User: The target is a DNA-binding protein; the sequence shown may be one domain of it. Both chains are numbered sequentially from their first residue.
Target: MTQTDDATTWTETDHAPETTSAAAPARQPLLLTPDEAGARVRRSGGWMRRKAAAGEIPCTVLGRTILFSDTDLDDLVVMHHRPATG
Starting binder, a nanobody: EVQLVESGGGVVQPGGSLRLSCVASRITVEDNMMAWYRQTPGNQRDWLATIFPDDELFYADSVKGRFTVSRDNAKNTVYLQMNSLRPEDTALYYCRDNTKGYWGQGTLVTVSS

Predicted structure:
């Protein structure tokens, strides 16, 4: 698979062997910090904490730590979807 | 069963102060996002303030600078100190565990001359 300068390049799936799932990606954390979760949705960690504080987005509390699961992020995206109305 | 019991509501004059209390049972206020809301008849409940387990504080713009949320972990109690009260602060005030979604029964605050 050649990625040139983008190093590069373009769509990753043109290469034969790399996309065979021969190597699993590094394990991702199951729960994300507000900064990590915010980055996934192009918001600051502060925005995430404030919205959770107001009860406006879902979150996951483990012990005394406010975190976010992939499900929490999926729900957040669904909650803010604006359908095409014309 | 989880219970949140608010108290401290009453009638005060404009410019006055009140302190609301929310005593929790079967949850630990130190470990949860604890919040205050208020509701006027015919309207949805409005979020006012939240205290996080790590003690970070959040306030709605409408009450920032006038209201202060705090917590006494030994008494398993959350407080809302309300200063410079205005007639538009008249409402039923609710404590909520925003981690688990439990609501209190509410305590009435009336700001009237």
């Amino acid at each position: 698979m050649t990625q040139t300068d983008d190093a590069t390049t373009w769509t990753e799936t043109d290469h034969a062997p790399e996309t065979t799932s021969a190597a699993a990606p590094a394990r991702q954390p199951l729960l994300l910090t507000p900064d990590e979760a915010g980055a996934r949705v192009r918001r600051s960690g502060g925005w995430m904490r404030r919205k959770a504080a107001a009860g406006e987005i879902p979150c996951t509390v483990l012990g005394r730590t406010i975190l976010f699961s992939d499900t929490d992020l999926d729900d957040l995206v669904v909650m803010h979807h604006r359908p095409a109305t014309g | 069963e989880v219970q949140l019991v608010e108290s401290g509501g009453g009638v005060v004059q404009p410019g006055g102060s009140l302190r609301l209390s929310c005593v929790a049972s079967r949850i630990t206020v130190e470990d949860n996002m604890m919040a205050w809301y208020r509701q006027t008849p015919g309207n949805q409940r409005d979020w006012l303030a939240t205290i996080f387990p790590d003690d970070e504080l959040f306030y709605a713009d409408s009450v920032k600078g006038r209201f202060t949320v705090s917590r006494d972990n030994a008494k398993n109690t959350v407080y809302l100190q309300m200063n410079s009260l205005r007639p538009e602060d008249t409402a039923l005030y609710y404590c909520r565990d925003n981690t688990k979604g439990y609501w209190g029964q509410g305590t009435l605050v009336t700001v009237s001359s």
The structures and outcomes we discuss are all computed predictions, and nothing has been measured in a lab. First mutation: F58V, in CDR2. What happens?

Expert: F58V underperforms the starting design in silico, so the start remains the baseline. In the baseline, F58 packs against R49, R50 and A53 of the target. V58 still reaches R50 and A53 but loses R49. The likely reason is size: valine is smaller than phenylalanine and covers less of this surface.

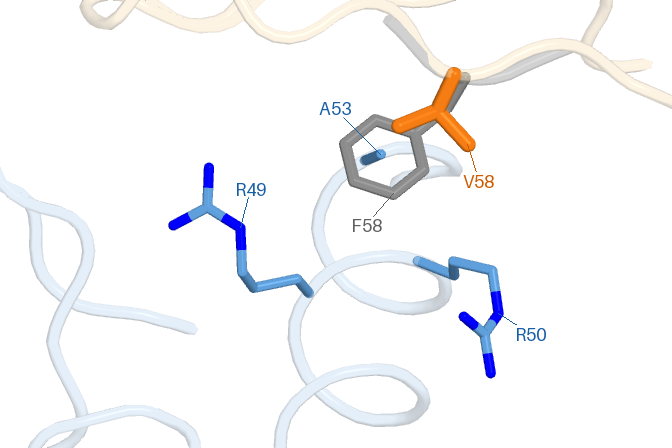
F58V in close-up, with the old side chain in gray, the new one in orange and target residues R49, R50 and A53 in blue. Here and below, any dashes link polar atoms that lie close in one sampled model; only those that persist from model to model count as bonds in the text.

User: Next is M33L, in CDR1, which trades one hydrophobic side chain for another. How does it compare?

Expert: It outperforms the baseline in silico and becomes the new baseline. The direct contacts don't show why: M33 and L33 both pack on the target's A52, C59 and I66. The one recorded gain is nearby, where the binder's P53 now also touches I66. What can be said is that leucine, as another hydrophobic residue, suits this nonpolar patch.

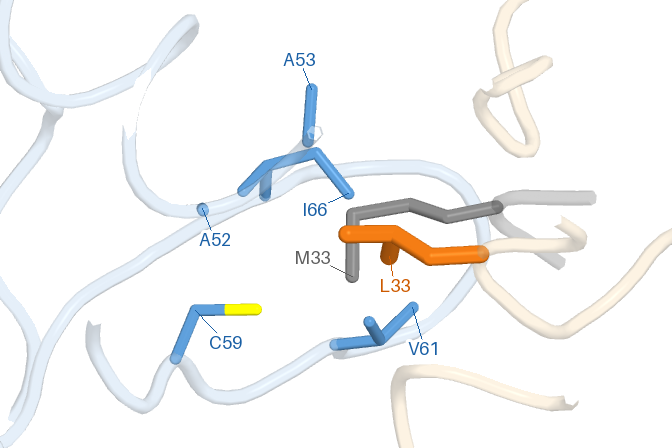
M33L in close-up, with target residues A52, A53, C59, V61 and I66.

User: D31Y is also in CDR1. It replaces a negative charge with a neutral aromatic ring. Does that help or hurt?

Expert: The variant outperforms in silico, and Y31 is carried forward. D31 forms a salt bridge with the target's R64; Y31 instead packs on R64 and its neighbor G63. Elsewhere, the binder's D55 gains a salt bridge with R64, and the backbone of P53 gains a hydrogen bond to it. The binder's R71 also comes near R64, an unfavorable pairing of like charges. A plausible reading is that the ring adds contact area while other acids still answer the arginine's charge.

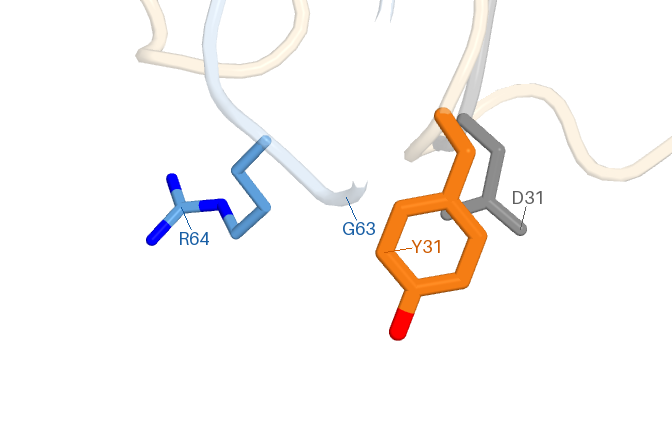
D31Y in close-up, with target residues G63 and R64.

User: Now T50I, in CDR2: a small polar residue becomes a larger, purely hydrophobic one.

Expert: This one underperforms by a wide margin in silico, so T50 stays in the baseline. T50 packs on the target's A53, and its side chain hydrogen-bonds to that residue's backbone. With I50, the model doesn't settle on a reliable placement, so there are no new contacts to compare. Isoleucine's side chain cannot form a hydrogen bond, which probably contributes, though its extra bulk could matter too.

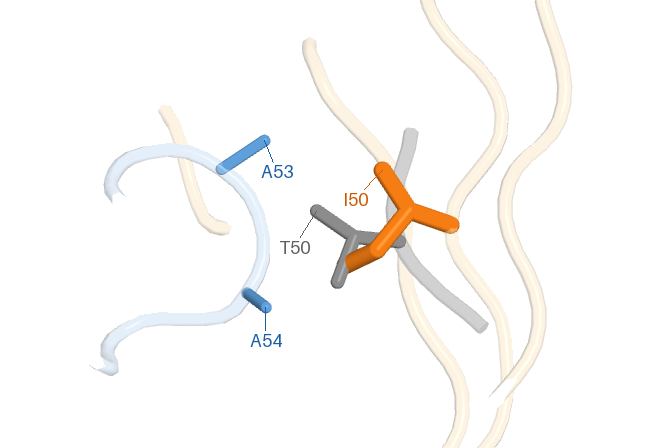
T50I in close-up, with target residues A53 and A54.

User: What about F52M, also in CDR2? An aromatic ring gives way to a flexible, unbranched side chain.

Expert: F52M outperforms in silico and sets a new baseline. F52 packs on the target's R49, A53 and I66, whereas M52 keeps A53 and I66 but gives up R49. In CDR3, the binder's N98 picks up a contact with G55. That is a mixed exchange and doesn't fully explain the gain. Methionine's flexibility may let it fit the small alanine and the isoleucine well.

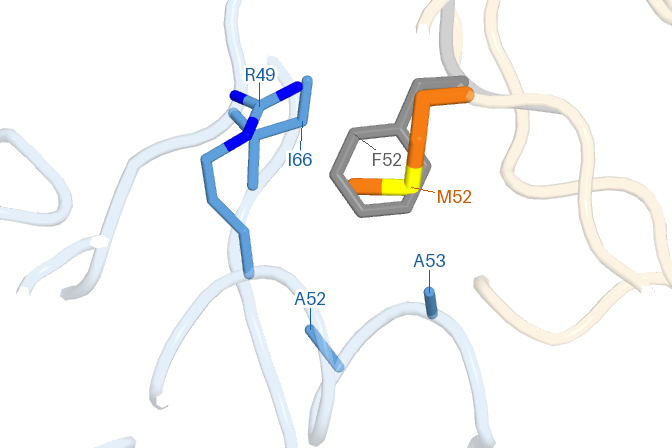
F52M in close-up, with target residues R49, A52, A53 and I66.

User: Back to position 50 with T50V. Valine is close to threonine in size but lacks the hydroxyl. What does the model make of it?

Expert: It underperforms heavily in silico, and the baseline keeps T50. V50 still packs on the target's A53, but the side chain's hydrogen bond to the A53 backbone is gone. The surroundings loosen as well: the binder's L33 loses A52 and C59, and W47 loses A53. Because the two side chains are so similar in size, the missing hydroxyl is the likeliest cause.

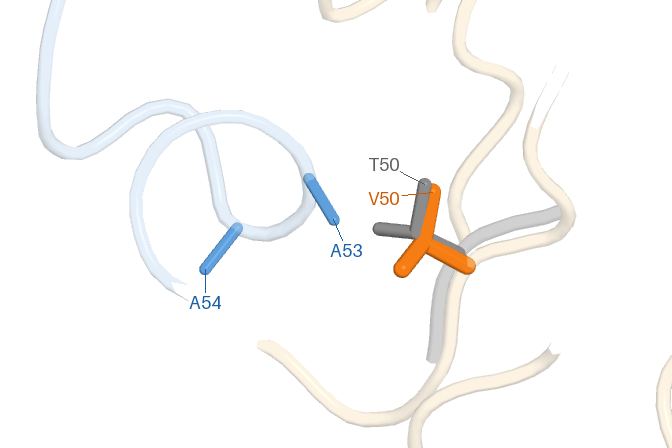
T50V in close-up, with target residues A53 and A54.

User: L33I moves a branch point on the CDR1 leucine while keeping it hydrophobic. Any effect?

Expert: In silico, L33I performs about level with the baseline, which is left unchanged. The contacts do shift: L33 packs on the target's A52 and C59, while I33 packs on A53 and V61. The binder's W47 also loses its contact with A53. Both side chains find nonpolar partners, which may be why the change costs so little.

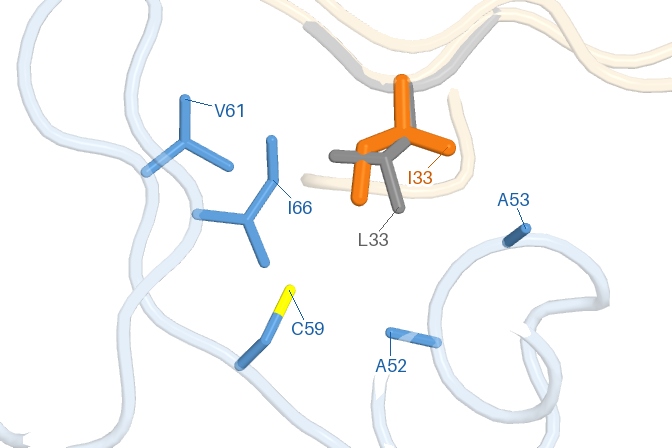
L33I in close-up, with target residues A52, A53, C59, V61 and I66.

User: E56Q, in CDR2, removes a negative charge but keeps nearly the same shape. Where does it land?

Expert: It roughly ties with the baseline in silico, so E56 stays. E56 makes a salt bridge with the target's R49, and Q56 replaces it with a hydrogen bond to the same arginine. The binder's K64 also no longer sits close to R50, a like-charge pairing that is no loss. The hydrogen bond probably makes up for much of the missing charge, and the binder's D54 is another acid available to R49.

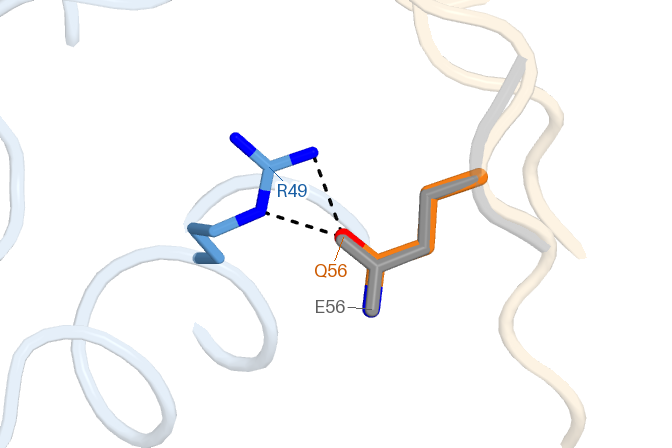
E56Q in close-up, with target residue R49.

User: Y31F strips the hydroxyl from the tyrosine that came in at position 31. Is that hydroxyl needed?

Expert: Apparently not: Y31F matches the baseline in silico, and Y31 is retained. Both rings pack on the target's G63 and R64, with no other recorded change. The aromatic ring seems to do the work here, with the hydroxyl adding little.

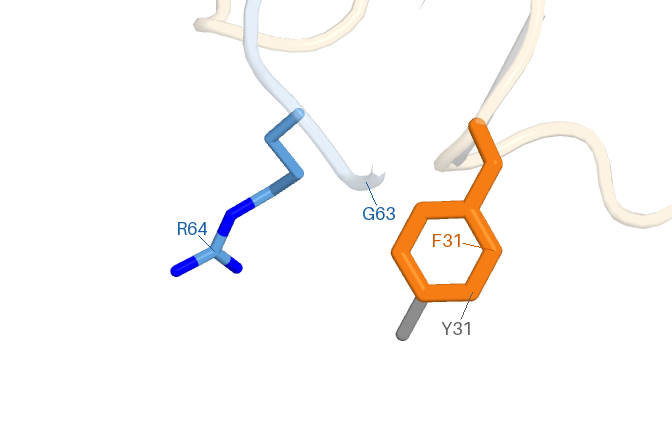
Y31F in close-up, with target residues G63 and R64.

User: Then M52I, which puts a stiffer, branched side chain at position 52 in CDR2.

Expert: M52I underperforms in silico, and the baseline keeps M52. I52 packs on the same target residues as M52, A53 and I66, so its own contacts don't explain the drop. Around it, the binder's L33 gains I66, but W47 loses A53 and P53 loses I66. Since both side chains are hydrophobic, shape is a better suspect than polarity, though that remains a guess.

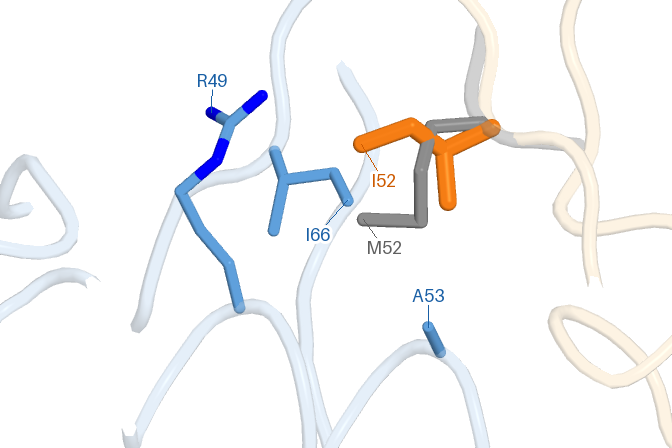
M52I in close-up, with target residues R49, A53 and I66.

User: E30N, in CDR1, swaps an acid for a shorter neutral residue. What follows?

Expert: The variant comes out about even with the baseline in silico, so nothing is carried forward. E30 forms a salt bridge with the target's R64, and N30 makes only marginal contact with it. Losing that bridge appears affordable, perhaps because the binder's D55 also pairs with R64.

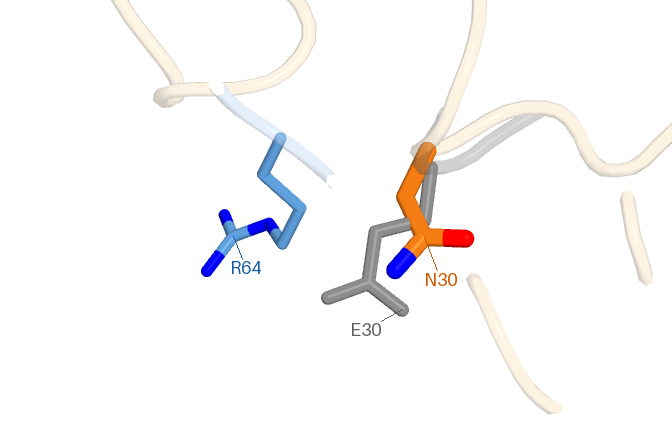
E30N in close-up, with target residue R64.

User: E30G goes further and removes the side chain altogether. Does the result change?

Expert: No, E30G is also on a par with the baseline in silico, and E30 remains. The salt bridge to the target's R64 disappears, leaving G30 with only a glancing contact. Even with no side chain here, the predicted outcome holds, which suggests that position 30 contributes little.

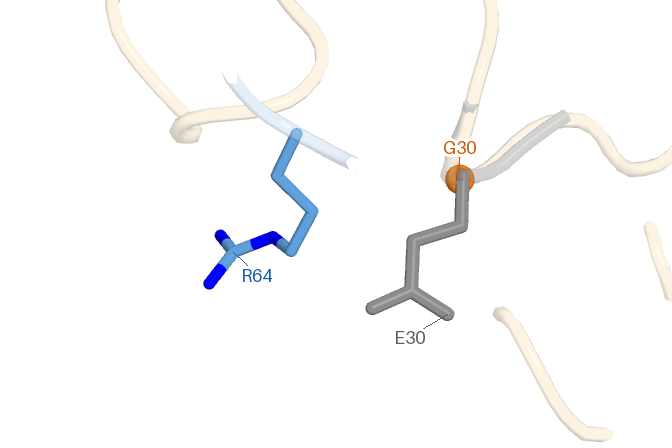
E30G in close-up, with target residue R64.

User: And E30Q, which keeps the length but not the charge?

Expert: Again there is no real difference from the baseline in silico, and E30 stays. Q30 packs on the target's R64 instead of forming a salt bridge with it. Neither the charge at this position nor the type of contact seems to matter much.

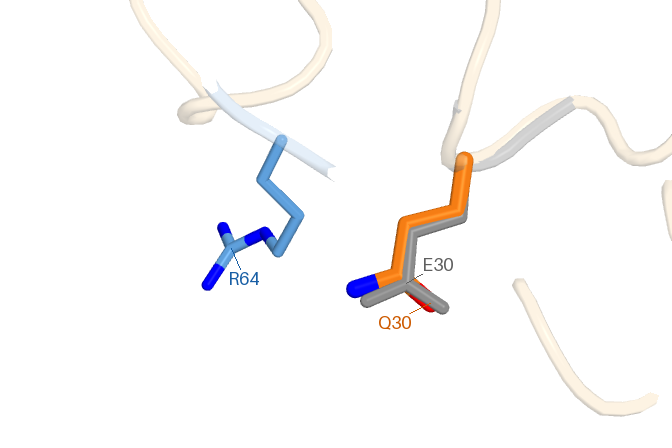
E30Q in close-up, with target residue R64.

User: Y59H, near the end of CDR2, exchanges one ring for a smaller, more polar one. How does it do?

Expert: Y59H holds level with the baseline in silico, which keeps Y59. The recorded contact is a hydrogen bond from the binder's backbone at position 59 to the target's R50, and it is present in both versions. As the side chain isn't making that bond, its identity may matter little here.

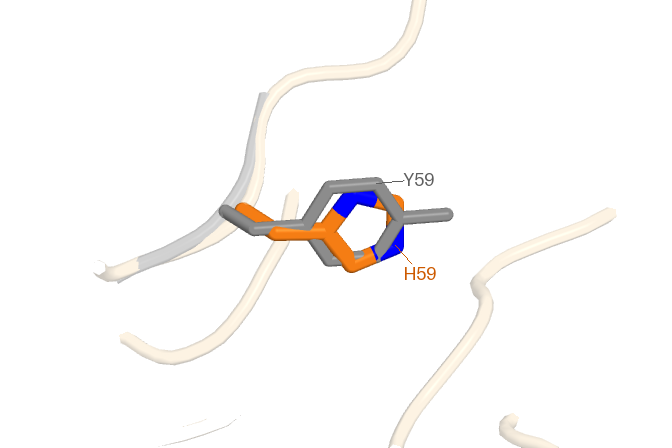
Y59H in close-up, with no target residue close enough to be drawn.

User: Position 58 again, this time F58G, which leaves no side chain at all.

Expert: F58G underperforms in silico, so F58 stays in the baseline. F58 packs on the target's R49, R50 and A53, and G58 holds none of them steadily. The backbone hydrogen bond from the binder's Y59 to R50 is lost too, as is the close approach of K64 to R50. Together with F58V, this points to a need for a large side chain here.

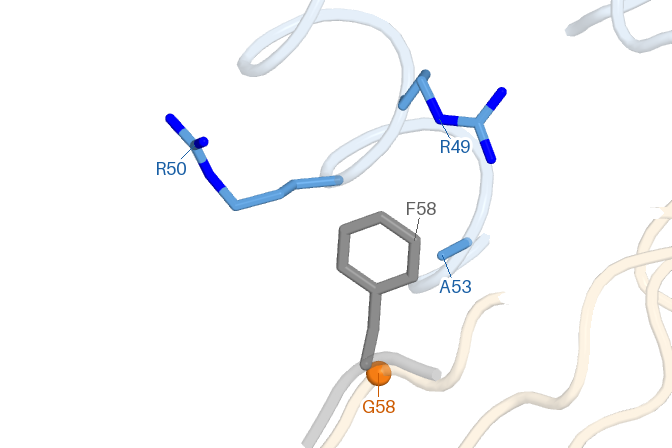
F58G in close-up, with target residues R49, R50 and A53.

User: P53N, in CDR2, turns a compact nonpolar residue into a polar one. Better or worse?

Expert: It underperforms in silico, and P53 is kept. P53 packs on the target's V61, R64 and I66, and its backbone hydrogen-bonds to R64. N53 still packs on R64, and its side chain gains hydrogen bonds to the backbone of G63 and T65, but V61, I66 and the bond to R64 are lost. The binder's L33 also loses C59, and W47 loses A53. New polar contacts apparently don't repay the lost nonpolar ones.

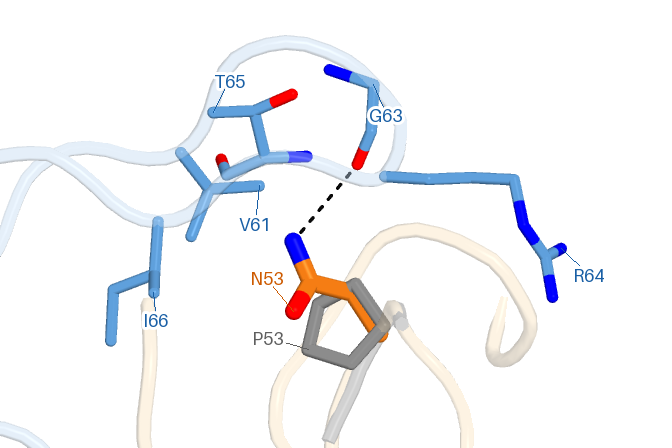
P53N in close-up, with target residues V61, G63, R64, T65 and I66.

User: P53W takes the other direction, with a large aromatic side chain in the same place.

Expert: P53W falls far short of the baseline in silico, so P53 remains. W53 packs on the target's V61, R64 and I66 and adds T65, but the backbone hydrogen bond to R64 is gone. Its neighbors lose ground: the binder's Y31 no longer touches G63, and L33 loses A52 and C59. More contact at position 53 doesn't help if, as seems likely, the bulk disturbs the residues around it.

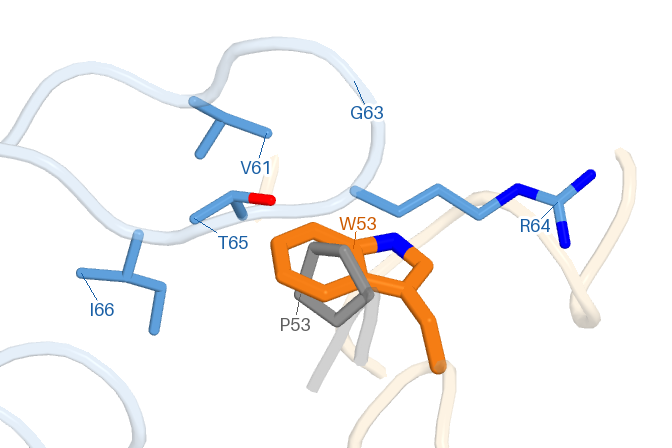
P53W in close-up, with target residues V61, G63, R64, T65 and I66.

User: So which design stands at the end, and what does it carry?

Expert: The overall best is the baseline with three mutations, M33L, D31Y and F52M, and it outperforms the starting design by a wide margin in silico.
Final binder: EVQLVESGGGVVQPGGSLRLSCVASRITVEYNLMAWYRQTPGNQRDWLATIMPDDELFYADSVKGRFTVSRDNAKNTVYLQMNSLRPEDTALYYCRDNTKGYWGQGTLVTVSS

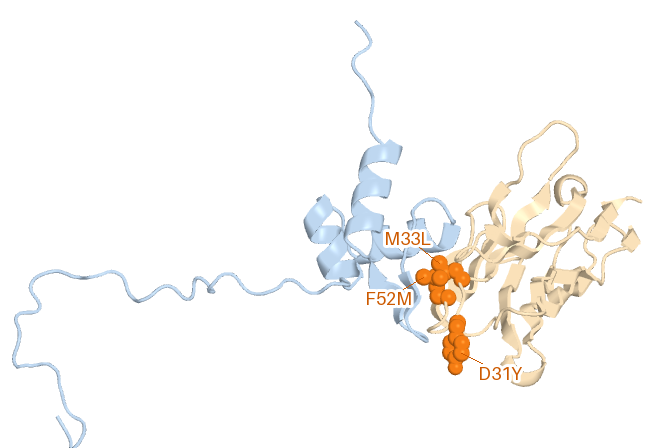
The whole final complex, with the target in pale blue, the binder in pale orange and the side chains that differ from the start as orange spheres.

User: What does this target want from a binder?

Expert: The predictions favor a compact nonpolar center with acids around it to meet the target's arginines.

Position 50 is the most demanding. It wants threonine, whose side chain hydrogen-bonds to the A53 backbone; both hydrophobic replacements do far worse. Position 58 wants a large aromatic, since valine and glycine both lose ground beside R49, R50 and A53. Position 53 favors compact, nonpolar proline: asparagine is worse, and bulky tryptophan much worse.

Position 33 wants a hydrophobic side chain, with leucine and isoleucine about equal and both predicted to beat methionine or expected to. Position 52 prefers flexible methionine to phenylalanine or isoleucine. Position 31 suits an aromatic ring against G63 and R64, with or without the hydroxyl.

Positions 30, 56 and 59 are forgiving in the swaps tried. D54 and D55 pair with R49 and R64 in the final model, but neither is mutated, so their importance is inferred. It also makes sense to avoid adding positive charge near R49, R50 and R64, though no variant tests that.